Let's start with the starting design and how it sits on its target, a transcriptional regulator from Pseudomonas; the sequence shown may be only one domain of it.

Target sequence: MQTTLKSAAELGELIRRARKAQNIRQDDAAGSIGVSENFLGKVERGSESVQWGKLFQVLDGLGLRLIVDLPDEVEKLPGEPEA

Starting design, a 94-residue minibinder: MSELEILKKKVEKKIKSESEKDARHALTLIKLKLNRIAREYKEGEITDEEFEEFMAYVKEILKKFEKNKRISSVLKRYKKSVKKLIKEAKKKLQ

Predicted starting complex, target first:
Amino acid sequence: MQTTLKSAAELGELIRRARKAQNIRQDDAAGSIGVSENFLGKVERGSESVQWGKLFQVLDGLGLRLIVDLPDEVEKLPGEPEA
Amino acid sequence: MSELEILKKKVEKKIKSESEKDARHALTLIKLKLNRIAREYKEGEITDEEFEEFMAYVKEILKKFEKNKRISSVLKRYKKSVKKLIKEAKKKLQ
Repeated sequence: MQTTLKSAAELGELIRRARKAQNIRQDDAAGSIGVSENFLGKVERGSESVQWGKLFQVLDGLGLRLIVDLPDEVEKLPGEPEA
Repeated sequence: MSELEILKKKVEKKIKSESEKDARHALTLIKLKLNRIAREYKEGEITDEEFEEFMAYVKEILKKFEKNKRISSVLKRYKKSVKKLIKEAKKKLQ
């Protein structure tokens, strides 16, 4: 299932729901992913000031996929048209 | 390096510490990967062979944790959860 995100709060709630749907405690999820429980808590509450690298670790660890709908002009850029 | 090899390295690092906390983290990691693999298999994103390789590894790891009596009490909850996920994933093949 895919949904459009408009805010960090919406992403944080989906992250929390994805974790809870798998019946995983916040501390266990953080430890297995490799981030602090405090950091995961910030992400789940929708904090707008988080490290991108750790945010992507959380997304990958919980099995969430981010899809970016690119404007057509990006597909025409030299150097990366086929990748 | 394959997804399975990456999982193996992470799990084995946690097992070496022999702490109850690291055992919980290893089992949590396995549970997360099982959920992902079950979805990808249902959606046709991985082959039957890849799916069976992951299932075989999970079964081996559960046996390792069962042999360690100090960790076996932590395992009861996670073992039941993992076995349920394996059973559900196999039902979707039918």

Nobody has measured binding here: the structures and the effects of every mutation are a prediction model's output.

In the starting model, the binder lays its second helix along the target. Near one end, binder Arg24 pairs its charge with target Asp28, and binder His25 rests on Asp28 and Gly31. Thr28, Leu29 and Leu32 of the binder cover target Ile24, Ser32 and Leu62. Binder Lys31 hydrogen-bonds to the backbone of target Gln22 and Asn23, while Asn35 bonds to Gln22. Further along, binder Arg36 meets target Asp60, and Glu43 and Glu45 form salt bridges with target Arg65. Binder Arg39 sits near that same arginine, like charge beside like. Each candidate below is compared with the baseline, the best design so far.

The first candidate carries p.Arg36Ala, on helix 2. It ranks about level with the starting design, so the baseline stays. Arg36 had a salt bridge with target Asp60 and a hydrogen bond to its backbone; Ala36 has neither and only grazes Gly63. The lost charge pair may have been worth little overall in the model.

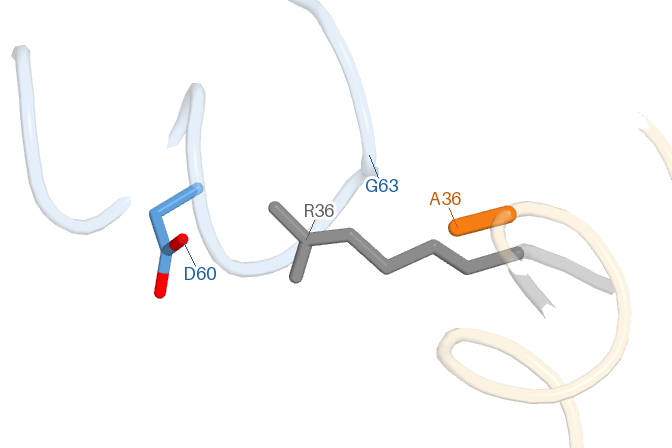
p.Arg36Ala, with the old side chain in gray, the new one in orange, and target Asp60 and Gly63 in blue. The close-ups each come from a single predicted structure, whose polar contacts are dashed; some don't hold up in repeat predictions, and the text doesn't count them.

Next comes p.His25Tyr+p.Leu32Met, also on helix 2. The modelled interface improves, and this pair becomes the baseline. Tyr25 still lies on target Asp28 and Gly31, and its backbone now hydrogen-bonds to Ser32. Met32 keeps Ile24 but gives up Leu62. The extra backbone bond may help, but the two mutations arrive together, so neither can claim the gain.

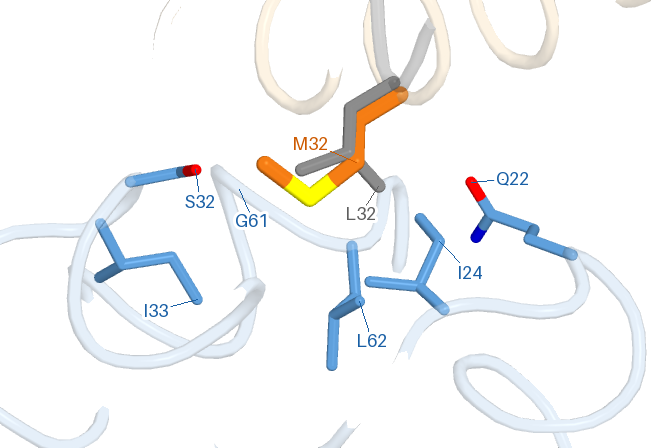
p.Leu32Met, shown with target Gln22, Ile24, Ser32, Ile33, Gly61 and Leu62.

Now p.Lys14Pro+p.Arg24Phe, one mutation on helix 1 and one on helix 2. Predicted binding is far weaker, and the baseline holds. Lys14 had only a marginal contact with target Gly31, whereas Arg24 paired with Asp28. In the new model neither replacement has a reliable place against the target. Phe24 has no charge to offer an aspartate, and proline tends to disrupt a helix; either could contribute.

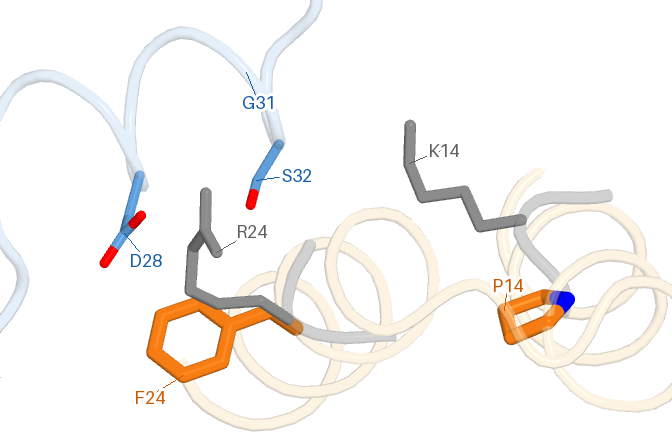
p.Arg24Phe and p.Lys14Pro, shown with target Asp28, Gly31 and Ser32.

The next candidate is p.Arg24His+p.Tyr25Leu, neighbors on helix 2. It ranks far worse, and the baseline is kept. Arg24's salt bridge with target Asp28 disappears, as do Tyr25's contacts with Asp28, Gly31 and Ser32, and the model cannot settle either new side chain. Histidine is a less dependable positive charge than arginine, which may matter beside an aspartate, though Leu25 could be equally to blame.

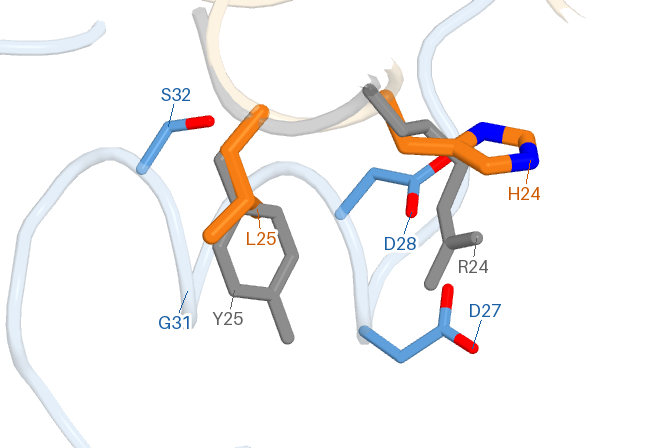
p.Tyr25Leu and p.Arg24His, shown with target Asp27, Asp28, Gly31 and Ser32.

Moving along helix 2, we have p.Thr28Leu+p.Leu29Tyr. This one is predicted to impair binding, so it is set aside. Thr28 touched target Ile24, Asp28 and Ser32; Leu28 keeps only Asp28. Leu29 lay against Ser32, where Tyr29 makes only slight contact, as it does with Asp60. Arg24 and Lys31 lose contacts too, although Tyr25 gains packing on Ser32. A greasy leucine left against a charged aspartate looks like a poor match.

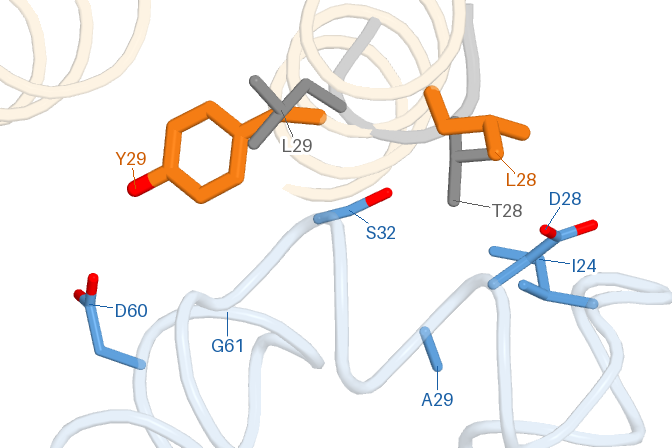
p.Thr28Leu and p.Leu29Tyr, shown with target Ile24, Asp28, Ala29, Ser32, Asp60 and Gly61.

Here is p.Arg36Gln+p.Tyr78Phe, on helices 2 and 4. Predicted binding is essentially unchanged, and the baseline stays. Arg36 gives up its salt bridge with target Asp60, but Gln36 hydrogen-bonds to the backbone of Asp60 and Gly61 and rests on Gly63. Tyr78 had a hydrogen bond to Asp28; Phe78, lacking the hydroxyl, has no steady contact. The new polar contacts of Gln36 may offset what is lost.

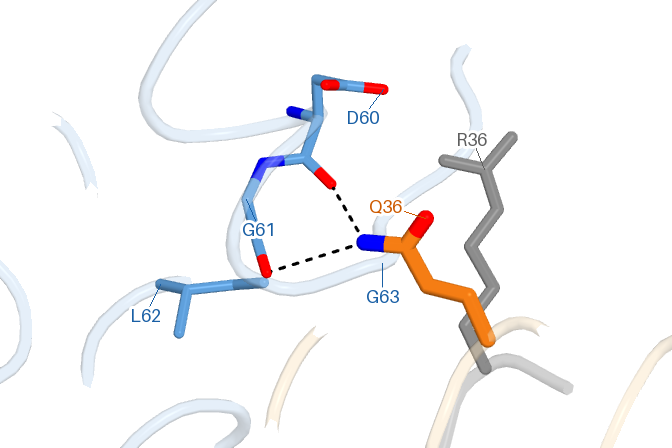
p.Arg36Gln, shown with target Asp60, Gly61, Leu62 and Gly63.

The following candidate, p.Tyr25Gln+p.Arg39Lys, stays on helix 2. It too ranks about the same, and nothing is carried forward. Gln25 remains on target Gly31 and keeps the backbone hydrogen bond to Ser32, but leaves Asp28. Lys39 loses Arg39's bond to the backbone of Gly63 and is still a positive charge near Arg65. Since the Ser32 bond comes from the binder's backbone, it can survive a change of side chain, which may soften the effect.

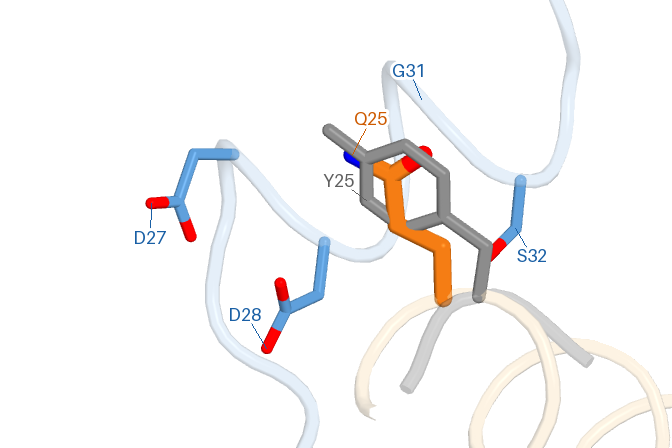
p.Tyr25Gln, shown with target Asp27, Asp28, Gly31 and Ser32.

Then p.Tyr25Phe+p.Met32Leu, which returns position 32 to its starting residue. The modelled interface deteriorates, and the baseline keeps both Tyr25 and Met32. Phe25 holds target Gly31 and the backbone bond to Ser32 but leaves Asp28. Leu32 touches Ile24 and regains Leu62. Meanwhile Lys31 loses its bond to the backbone of Asn23, and Tyr78 its bond to Asp28. Those polar losses may outweigh the added greasy packing.

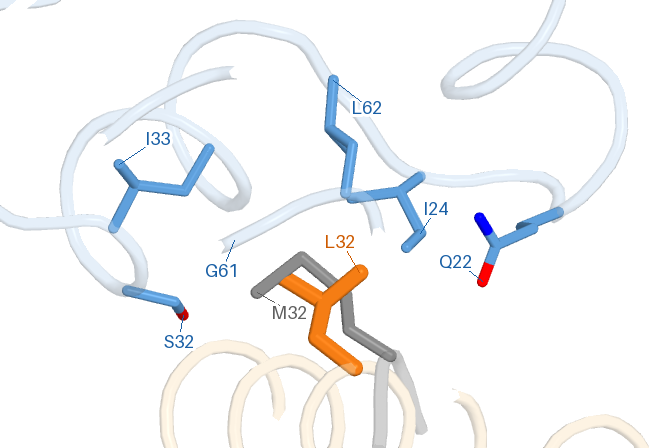
p.Met32Leu, shown with target Gln22, Ile24, Ser32, Ile33, Gly61 and Leu62.

With p.Lys33Gln+p.Arg36Lys, again on helix 2, there is no real predicted change, and the baseline stands. Position 33 has no steady contact with the target before or after. At position 36, lysine keeps the salt bridge with target Asp60. One positive charge replaces another, which plausibly explains the flat result.

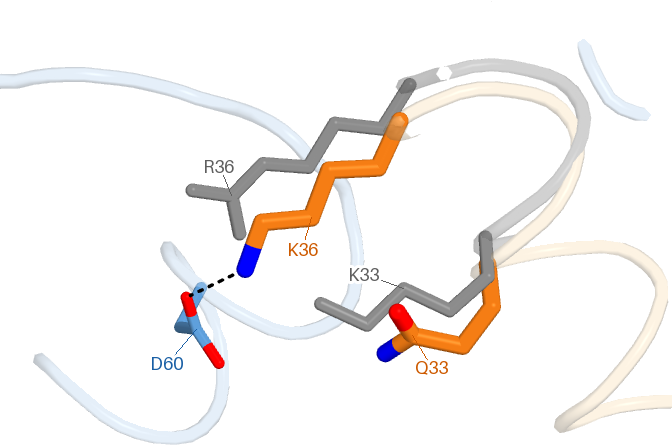
p.Arg36Lys and p.Lys33Gln, shown with target Asp60.

Next, p.Met32Ser on helix 2 comes with p.Glu45Pro in the loop beyond it. Predicted binding is weaker, and the baseline is retained. Met32 packed against target Ile24, and Glu45 formed a salt bridge with Arg65; neither replacement is placed dependably. Serine is too small and polar to replace methionine's greasy surface, and proline cannot replace glutamate's charge. Both losses may count, and this pair cannot rank them.

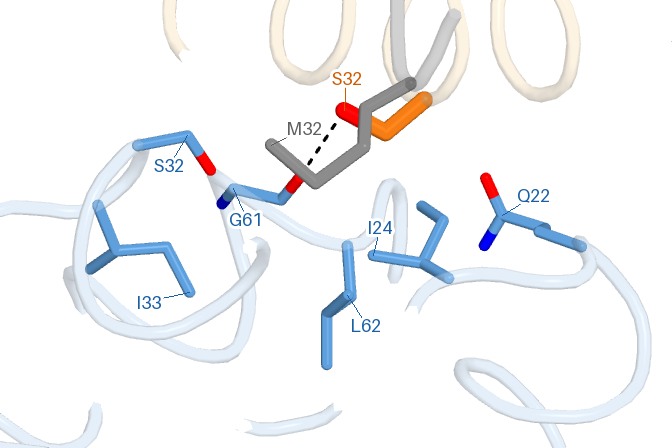
p.Met32Ser, shown with target Gln22, Ile24, Ser32, Ile33, Gly61 and Leu62.

Now a single mutation on helix 4, p.Val74Lys. It is predicted to improve binding by a large margin, and it joins the baseline. Yet neither Val74 nor Lys74 has a steady contact with the target. Elsewhere, Tyr25 gains packing on target Ser32 and Tyr78 on Asp28, while Arg24 comes close to the like charge of Arg25. These shifts hardly account for so large an effect, so the cause stays open.

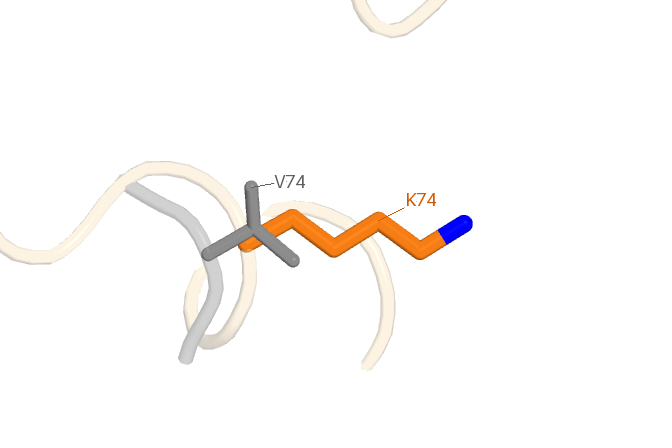
p.Val74Lys on helix 4, with no target residue close enough to be drawn.

On that new baseline comes p.Arg36Met+p.Tyr78Phe. It ranks far worse and is dropped. Met36 swaps the salt bridge with target Asp60 for packing on Gly63, and Phe78 loses both the hydrogen bond to Asp28 and the packing there. Phe78 was tolerated alongside Gln36 on an earlier baseline, so methionine's lack of polar contacts may be part of the problem, but the pair doesn't prove it.

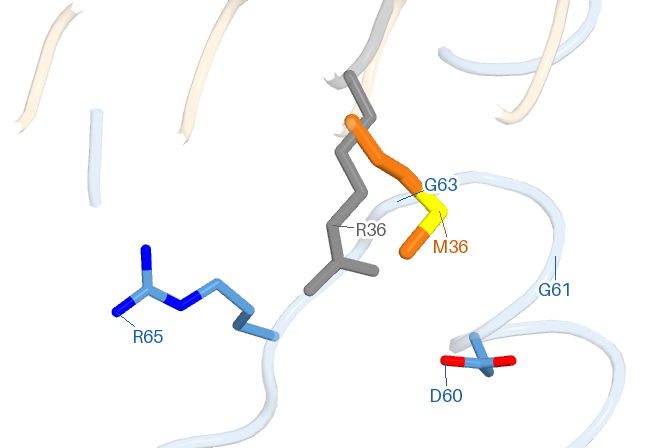
p.Arg36Met, shown with target Asp60, Gly61, Gly63 and Arg65.

Consider p.Lys69Pro, alone, in a loop. Predicted binding is far weaker, and Lys69 stays. The residue itself has no steady target contact in either model. But Lys31 loses its bond to the backbone of target Asn23, and Tyr78 its packing on Asp28. Proline's rigidity may disturb the binder's own fold, with the damage felt at a distance.

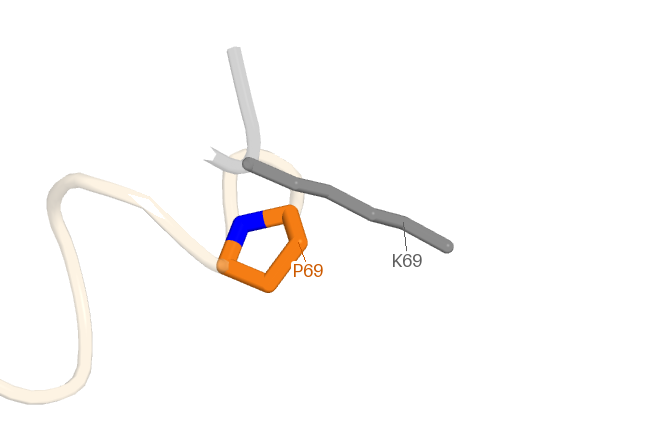
p.Lys69Pro in its loop, with no target residue close enough to be drawn.

Back on helix 2, the candidate is p.Arg24Asn+p.Lys31Trp. The modelled interface deteriorates badly, and the baseline remains. Asn24 still hydrogen-bonds to target Asp28, but the salt bridge is gone. Trp31 keeps Ile24 and the backbone of Gln22 and loses that of Asn23. Lys74 now pairs with Asp28, while Asn35 loses Gln22 and Tyr78 leaves Asp28. Asparagine's missing charge is a plausible part of the cost, though Trp31 may share it.

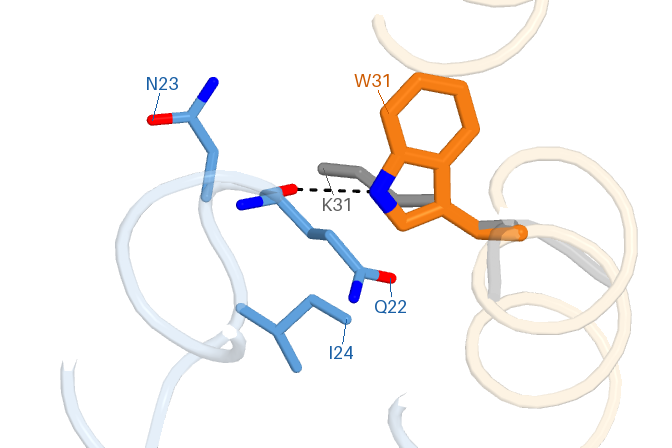
p.Lys31Trp, shown with target Gln22, Asn23 and Ile24.

The next pair is p.Lys14Phe+p.Ser81Asp, on helices 1 and 4. It ranks better, and both mutations enter the baseline. Lys14 only brushed target Gly31; Phe14 packs against Ser32. Asp81 comes just within reach of Asn23. Arg24 adds a salt bridge with Asp27, while Arg36 trades its salt bridge with Asp60 for a bond to the backbone of Gly61. Phe14's broad aromatic surface may help, but Asp81 is not ruled out.

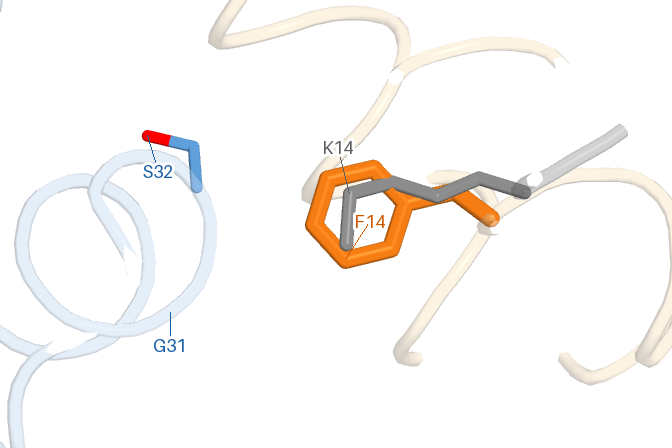
p.Lys14Phe, shown with target Gly31 and Ser32.

Then p.Ile30Met+p.Lys69Pro, on helix 2 and in the loop. Predicted binding is weaker, and the baseline is unchanged. Neither position touches the target steadily. Phe14 comes off target Ser32, Arg24 loses Asp27 and Met32 loses Gly61, although Arg24, Tyr25 and Arg36 gain other contacts. Proline at 69 also ranked worse alone, so it is a likely contributor; Met30's share is unknown.

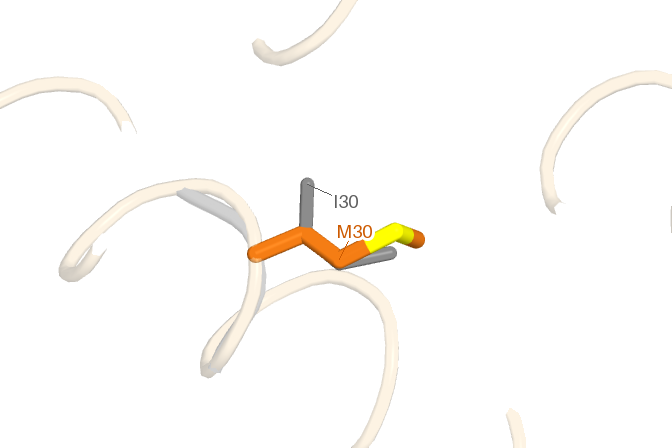
p.Ile30Met on helix 2, with no target residue close enough to be drawn.

That completes the series. The best design is the current baseline, carrying p.Lys14Phe, p.His25Tyr, p.Leu32Met, p.Val74Lys and p.Ser81Asp, and it is predicted to bind far better than the starting design.

Final design: MSELEILKKKVEKFIKSESEKDARYALTLIKMKLNRIAREYKEGEITDEEFEEFMAYVKEILKKFEKNKRISSKLKRYKKDVKKLIKEAKKKLQ

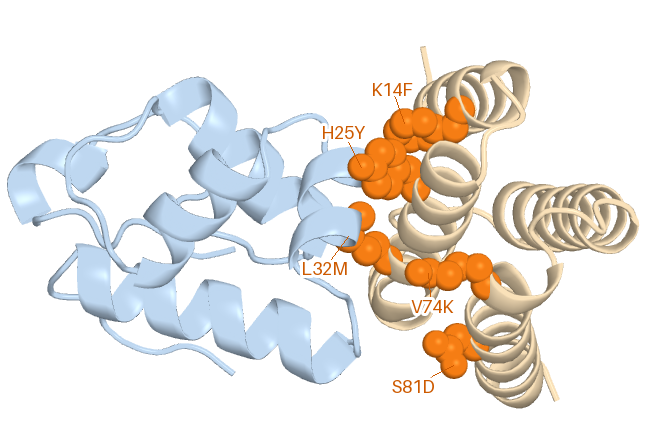
The whole final complex, with the target in pale blue, the binder in pale orange, and the side chains that differ from the start as orange spheres.

So what does this target seem to want? The predictions favor a helix that answers its charges and covers its small greasy patch. At binder position 24, keep arginine for target Asp27 and Asp28: every replacement ranked far worse, though always with a second mutation. At 32, a greasy side chain suits Ile24 and Leu62; methionine sits in the best design, and serine came with a loss. Thr28 and Leu29 are best left alone, since changing them together hurt.

Position 25 is less clear: tyrosine is in the best design, glutamine was tolerated, and leucine and phenylalanine appeared only in worse pairs. Position 36 is forgiving of alanine, glutamine and lysine, with methionine doubtful. Lysine at 31 and tyrosine at 78 offer useful polar contacts, but no mutation tests either alone. Asn35 and Glu43 go untested; their contacts with Gln22 and Arg65 are reasons to keep them, as is Glu45's with Arg65.

Away from the contacts, avoid proline at 69, and keep lysine at 74, even though its benefit is unexplained. Phe14 and Asp81 are favored as a pair. Above all, a residue that never touches the target can still change the prediction greatly.